# Reading an antibody interface on a bacterial dehydratase

How can antibody loops grip a largely helical surface on which greasy and charged side chains lie side by side? They must cover the nonpolar patches while offering partners to any polar groups they take from water. The target here is a putative pterin-4-alpha-carbinolamine dehydratase from Actinomycetota, and the binder is an antibody Fv. Every structure, and every gain, loss or tie in binding, is a computed estimate rather than a measurement.

Target sequence: MSTLDDDAVASALAGLAWEREGNELVKTVKLKDFAQAMRFVNAVAEAAEAANHHPDISISWNTVRLQLSTHSAGGITQKDLDLARRIDGLG

Starting Fv: VH: EVQLVQSGAEVKKPGSSVKVSCKASGGTFNRHAISWVRQAPGQGLEWMGGYIIVLKVANYAQKFQGRVTITADESTSTAYMELSSLRSEDTAVYYCARGLDYDDPLESVLALDFAYWGQGTLVTVSS VL: DIQMTQSPSSLSASVGDRVTITCRASQSIGYLLNWYQQKPGKAPKLLIYDASNLQSGVPSRFSGSGSGTDFTLTISSLQPEDFATYYCQQDLQWPLTFGQGTKLEIK

In silico complex, binder last:
């Protein structure tokens, strides 16, 4: 899996609710409380397992931060964009 | 209002498969998860699996892993549960179920508080 | 997997009694617990969602409480139509799990 160049990533992100930070795609979601944050995280985990591609997940009370990157490639790949798009389907 | 209508009762032989349908009306089908719950005669409720339609992701209870497939057809607002390699112990009423509607679409898509149930489909497995 | 244990498995009570049914989760589920009533030959009916919220059309004699691992369904003054089987269910994560049920019978 090869990394995408900056222009390809920027073009793909135009249609996504994610932002780029260095070599990662980042999304922050705020839920109403911790219980809802946990439910959201569990749904993301189901999508990640199905894709065999996993984000870093950080939870601060009601706020969830997701970070997608392809470690083995050293950057952003199509796997990152595909999972990002799938997670955006949640709403 | 929201209704879930299931296919009719079936009588099956051991080793065969059954596919039960669940047609939804009166709501936004794609923005929810659909679950299948069964109940053997005189027994409790048993969650078999669920399907988050927008994610196209299913999860199955371990007991049914490898025998159950849950799918949905968005164009017809219909969910399906297929159970293979049927045994007499699979004789049960099979229900589809869907959670409540919430103002926040994310809460609705993740909702598993089953306010809406199909009428149930009796599947009898006998030789 | 999160295991849900109901207590008691069955009980007998008279019309007018106060009835309490408990449900224990094997790990914390926050407030993400639902209660259902089921009568013979019918689909389950949602009574309480998110531990304590009364579903539309459910009589006010039903109430739910608890959080974390320990939850309670209470019927304040039992009516003839309340004789049924009651189930708890966690909805924090898949796989979803139900309690084994509590059958409430006429004494």

Numbering runs sequentially along each chain, following no antibody scheme. In the starting model, VH covers the target's Phe40, Arg86 and Leu90, while VL lies along the stretch from Asp33 to Asn42. Both chains reach its Arg39 and Glu46. Each variant is compared with the current lead, initially this Fv.

## VH H32Y

Against the target, the H32Y form is predicted to perform on a par with the current lead. Neither histidine nor tyrosine makes a lasting target contact from this CDR-H1 position. Elsewhere VL Leu92 slips off target Met38, at no evident cost. The lead is unchanged.

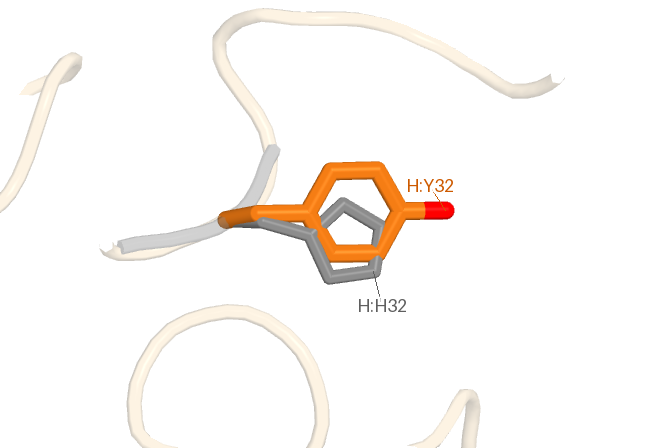
VH H32Y, with the old side chain gray and the new one orange; target residues, blue in these close-ups, are too distant to appear. Each close-up shows one of several predicted models, with close polar atoms joined by dashes; a bond that most other predictions lack is treated as absent in the text.

## VL L32E

The L32E substitution sharply reduces predicted affinity. In CDR-L1, Leu32 rests against target Ala35, whereas the glutamate variant yields no reliable bound structure. A carboxylate is costly to strip of water, and an alanine methyl group probably offers it little in return. Leucine stays.

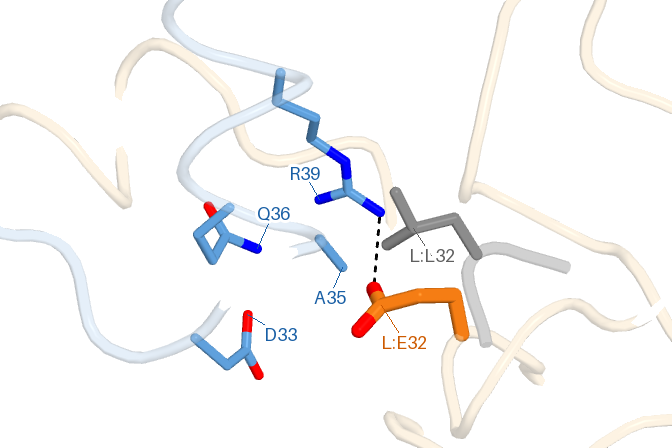
VL L32E beside target Asp33, Ala35, Gln36 and Arg39.

## VL Y31R

Y31R leaves the modelled hold on the target looser. Tyr31 of CDR-L1 has two jobs, hydrogen bonding to target Asp33 and Gln36 and lying against Asp33 and Ala35. Arginine might seem a natural partner for the aspartate, yet it settles on nothing. VL Leu92 also loses target Met38 and Asn42. Opposite charge apparently cannot replace the fit of the phenol, so tyrosine remains.

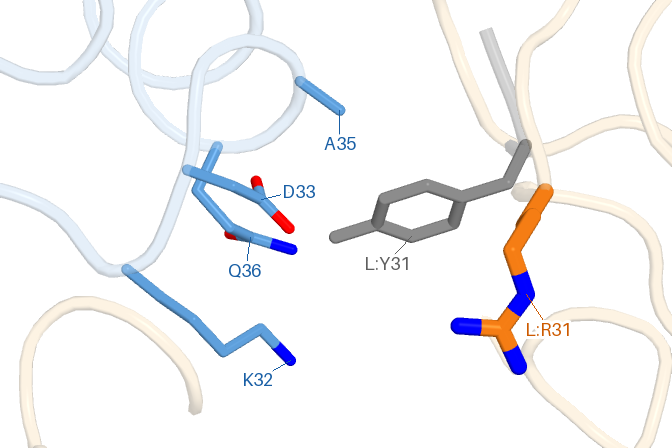
VL Y31R near target Lys32, Asp33, Ala35 and Gln36.

## VL Y31S

In mutant Y31S, computed target binding is diminished. Serine keeps a hydroxyl but forms none of tyrosine's contacts, and VL Leu92 again lets go of target Met38 and Asn42. The hydroxyl presumably needs the ring to carry it within reach. The mutation is dropped.

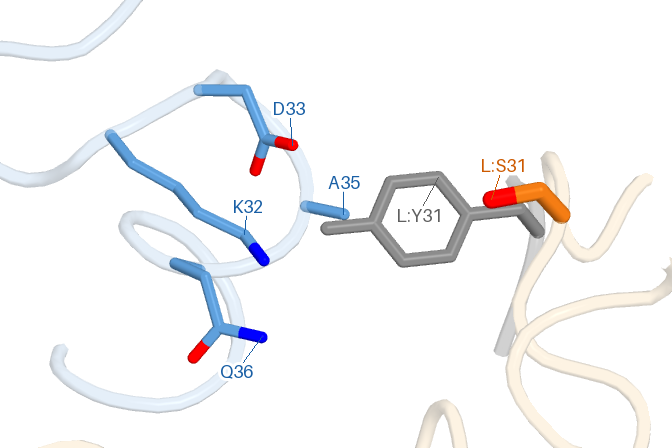
VL Y31S with target Lys32, Asp33, Ala35 and Gln36.

## VH L55Q

The predicted grip of the L55Q variant loosens drastically. Leu55 of CDR-H2 nestles against target Arg86 and Leu90, and its backbone hydrogen bonds to Arg86. With glutamine, no convincing complex emerges. A polar amide is likely a poor match for a leucine and the hydrocarbon stem of an arginine. Leucine is kept.

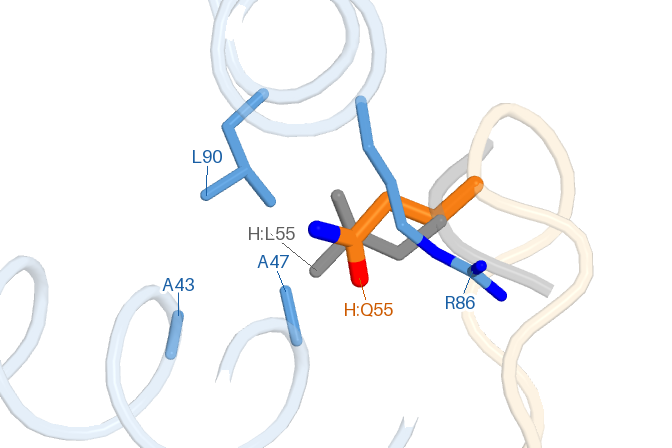
VH L55Q among target Ala43, Ala47, Arg86 and Leu90.

## VL Y31W

The Y31W variant is expected to lose affinity. Tryptophan is aromatic, but holds none of tyrosine's contacts with target Asp33, Ala35 and Gln36. VH picks up some packing elsewhere, while the salt bridge from VH Glu107 to target Lys32 and the backbone hydrogen bond from VL Asp91 to target Arg39 disappear. Ring shape and hydroxyl placement seem to matter together, and the lead stands.

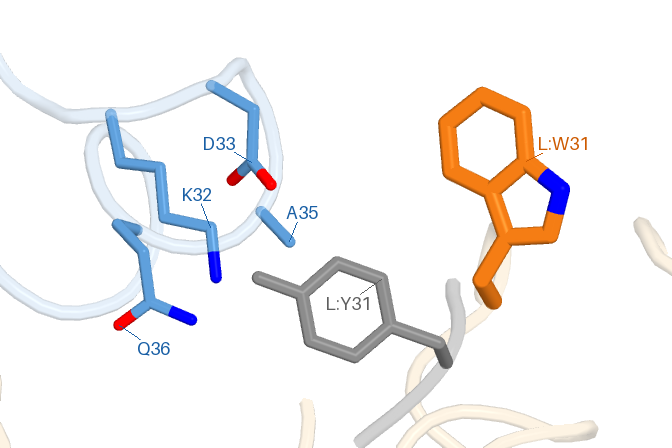
VL Y31W facing target Lys32, Asp33, Ala35 and Gln36.

## VL Q93T

The Q93T form performs about as well as the current lead in the prediction. Glutamine and threonine alike only graze target Asn42 from CDR-L3, so this exchange of polar side chains has little to disturb. It is not adopted.

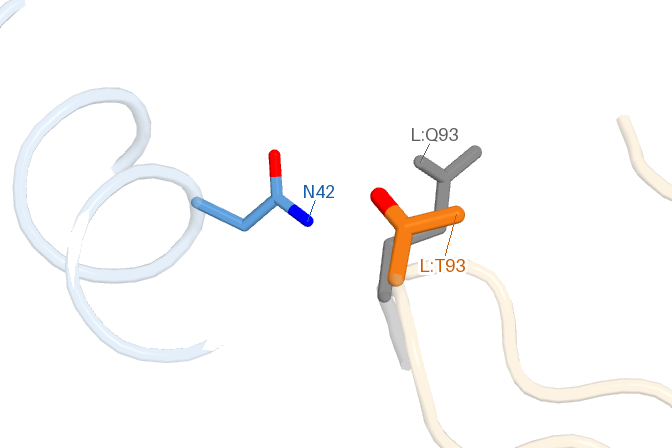
VL Q93T next to target Asn42.

## VL L32W

The L32W substitution lowers computed affinity. The indole extends beyond target Ala35, leucine's partner, to Gln36 and Arg39. However, VL Tyr31 loses its hydrogen bond to Gln36, and VL Leu92 parts from target Met38 and Asn42. Despite some new VH contacts, the extra bulk appears to unsettle its neighbors. The position keeps its compact, uncharged leucine.

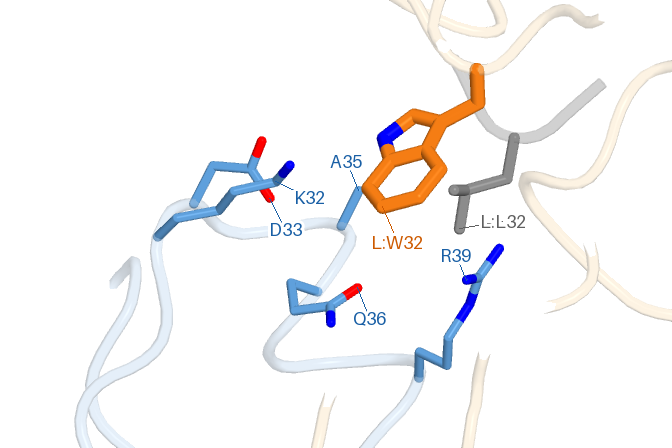
VL L32W against target Lys32, Asp33, Ala35, Gln36 and Arg39.

## VH L106F

L106F leaves the predicted hold weaker. Leu106 of CDR-H3 sits in a hydrophobic patch formed by target Leu31, Phe40 and Leu90. Phenylalanine keeps these partners and adds Val29 and Gly91, so the contacts do not explain the decline. Touching more of the target need not mean fitting it better, and leucine is retained.

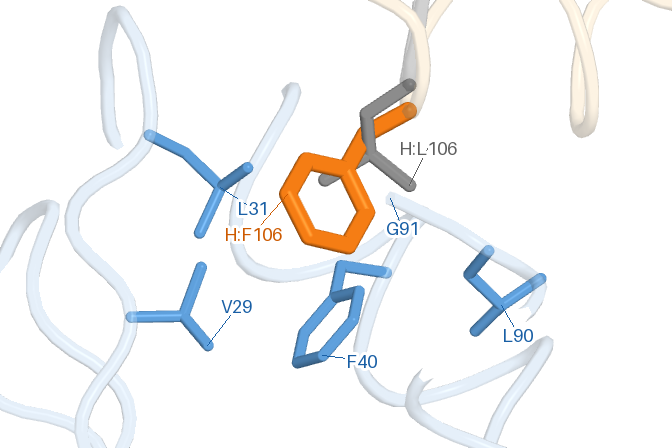
VH L106F amid target Val29, Leu31, Phe40, Leu90 and Gly91.

## VH A111W

Mutant A111W shows diminished binding in the model. Ala111 of CDR-H3 just brushes target Arg39, and tryptophan finds no stable partner. VL Asp50 gains a salt bridge to Arg39, but VH Val54 leaves target Leu90 and VH Leu110 leaves target Phe40. The large ring may shift the loops off this hydrophobic surface. Alanine stays.

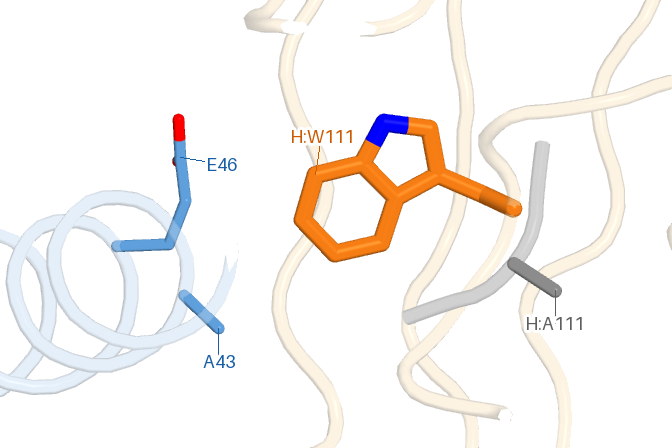
VH A111W near target Ala43 and Glu46, with the old binder laid onto the new pose.

## VH T28S

The computed grip of the T28S variant neither tightens nor loosens. Neither residue engages the target from this part of CDR-H1, so the missing methyl group plausibly goes unnoticed. The lead carries on with threonine.

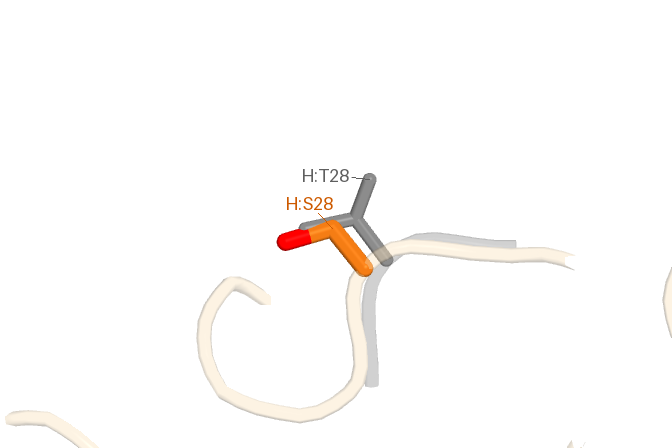
VH T28S, with no target residue close enough to draw.

## VL Y31I

The Y31I variant loses much of its predicted affinity, and its placement on the target becomes uncertain. Isoleucine is branched and nonpolar, with no means of reproducing tyrosine's hydrogen bonds to target Asp33 and Gln36. Alongside arginine, serine and tryptophan, it suggests that this spot needs both a flat ring and a well-placed hydroxyl. Tyrosine remains.

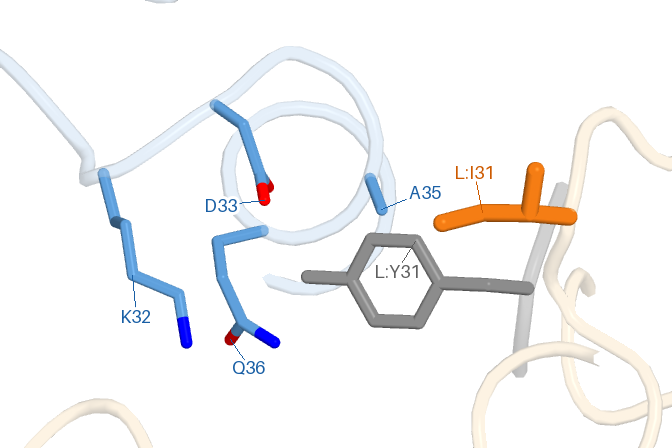
VL Y31I beside target Lys32, Asp33, Ala35 and Gln36.

## VH V57L

Against the target, the V57L form is predicted to match the current lead. In CDR-H2, valine touches target Glu46, and the longer leucine also reaches Ala47. Meanwhile VH Val54 loses its packing with target Leu90, and VH Asn59 its packing with Glu46. Gain and loss may simply cancel, and valine is kept.

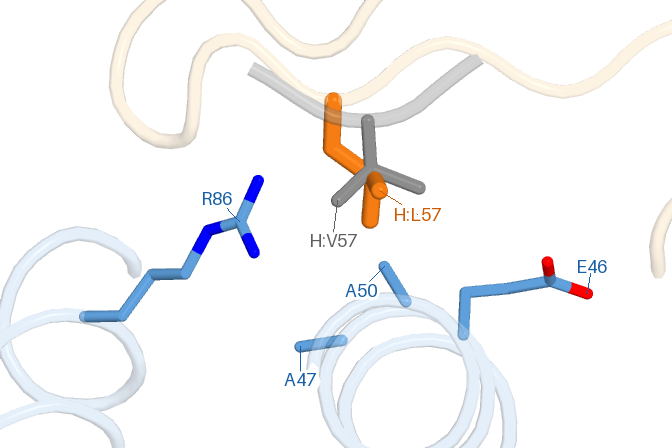
VH V57L with target Glu46, Ala47, Ala50 and Arg86.

## VL L32K

The L32K substitution reduces expected affinity. Where leucine covers target Ala35, lysine gives no trustworthy docked arrangement. Both signs of charge have now fared poorly here, so burying a charge seems a likelier problem than repulsion from target Arg39 alone. The lead is unchanged.

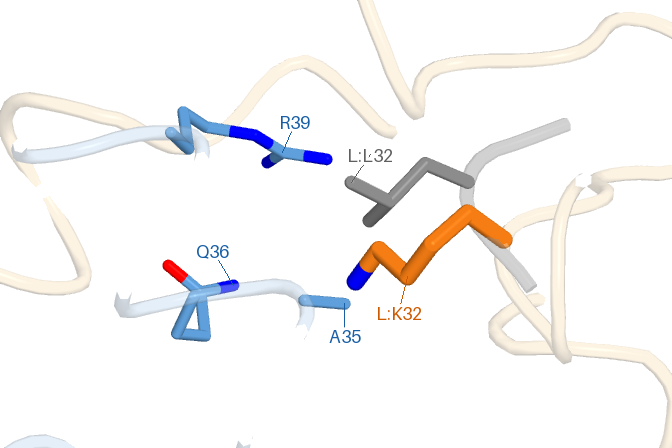
VL L32K near target Ala35, Gln36 and Arg39.

## VL G30F

G30F leaves the modelled hold on the target tighter. Gly30 of CDR-L1 has no side chain and no persistent contact, whereas phenylalanine lies across target Phe34, Ala35 and Met38. Covering this nonpolar patch probably supplies the gain, and it sacrifices no existing side chain. VL Leu92 gives up Met38, and at target Arg39 the salt bridge from VL Asp91 is lost as a backbone hydrogen bond from VH Leu110 appears. This variant becomes the current lead.

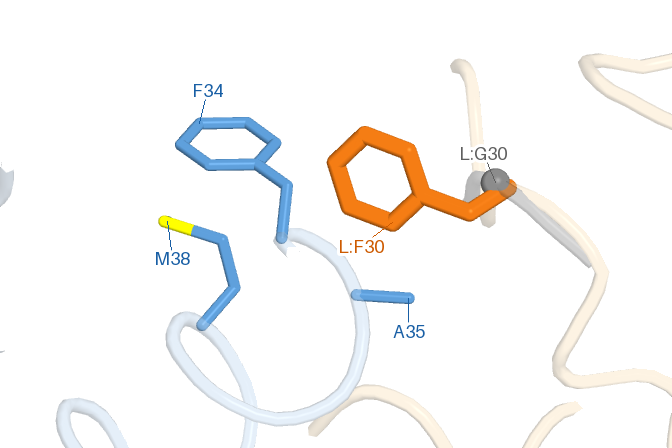
VL G30F against target Phe34, Ala35 and Met38.

## VH L110K

With L110K added to the new lead, predicted binding is diminished. Leu110 of CDR-H3 contacts target Arg39 and Phe40, and its backbone hydrogen bonds to Arg39. Lysine retains only Phe40. The VL Asp91 salt bridge returns, but VH Arg31 loses its hydrogen bonds to the backbone of target Gly89 and Leu90, and VH Val54 slips off Leu90. A positive charge between an arginine and a phenyl ring is likely unwelcome, and leucine stays.

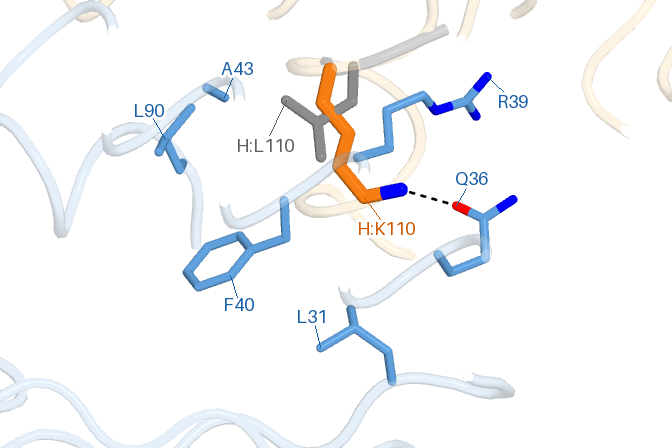
VH L110K among target Leu31, Gln36, Arg39, Phe40, Ala43 and Leu90.

## VH D113N

The predicted grip of the D113N variant tightens. This CDR-H3 mutation removes a negative charge with little change of shape, and neither residue makes steady contact with the target. At target Arg39, the VL Asp91 salt bridge is restored and the VH Leu110 backbone hydrogen bond is lost. The effect is presumably indirect, and the contacts leave its cause open. The mutation joins VL G30F in the lead.

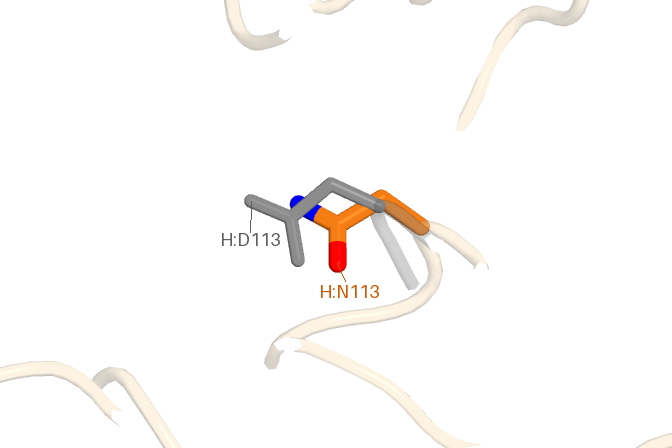
VH D113N, with no target residue near enough to be shown.

## VL G30F/VH D113N

The best design overall carries these two mutations. It is predicted to bind far better than the starting Fv, with a confidently modelled interface.

Final Fv: VH: EVQLVQSGAEVKKPGSSVKVSCKASGGTFNRHAISWVRQAPGQGLEWMGGYIIVLKVANYAQKFQGRVTITADESTSTAYMELSSLRSEDTAVYYCARGLDYDDPLESVLALNFAYWGQGTLVTVSS VL: DIQMTQSPSSLSASVGDRVTITCRASQSIFYLLNWYQQKPGKAPKLLIYDASNLQSGVPSRFSGSGSGTDFTLTISSLQPEDFATYYCQQDLQWPLTFGQGTKLEIK

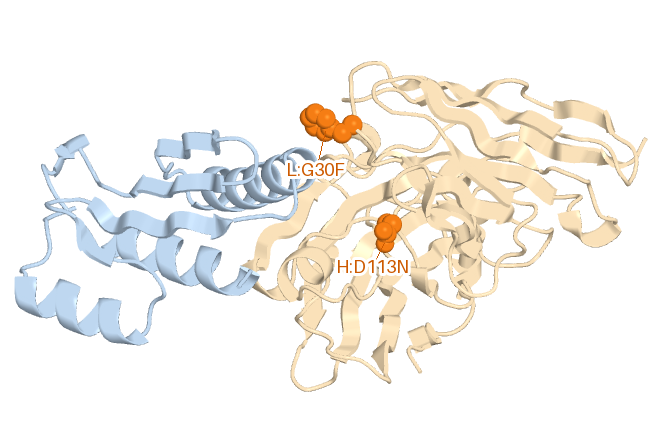
The final complex, with the target pale blue, the binder pale orange and the side chains of VL G30F/VH D113N as orange spheres.

## What the target asks of a binder

The predictions favor nonpolar cover on two patches. Around target Phe40 and Leu90, they prefer leucine at VH positions 55, 106 and 110, supported by VH Val54 and Val109. Over target Phe34, Ala35 and Met38, they favor the ring of VL Phe30, with the compact VL Leu32 nearby.

Polar partners complete the modelled interface. VL Tyr31 hydrogen bonds to target Asp33 and Gln36, and outperforms every replacement tried. VL Asp50 and Asp91 pair with target Arg39, VH Glu107 with target Lys32, and VH Asn59 with target Glu46, though these binder residues are untested by mutation. Away from direct contact, neutral asparagine is favored over aspartate at VH 113.

The predictions argue against charge at VL 32 or VH 110, a polar amide at VH 55, and large rings at VL 32, VH 106 or VH 111. Conservative changes at VH 28, 32 and 57 and VL 93 matter little. Added bulk is favored where it reaches nonpolar target surface from a position that had no side chain to offer.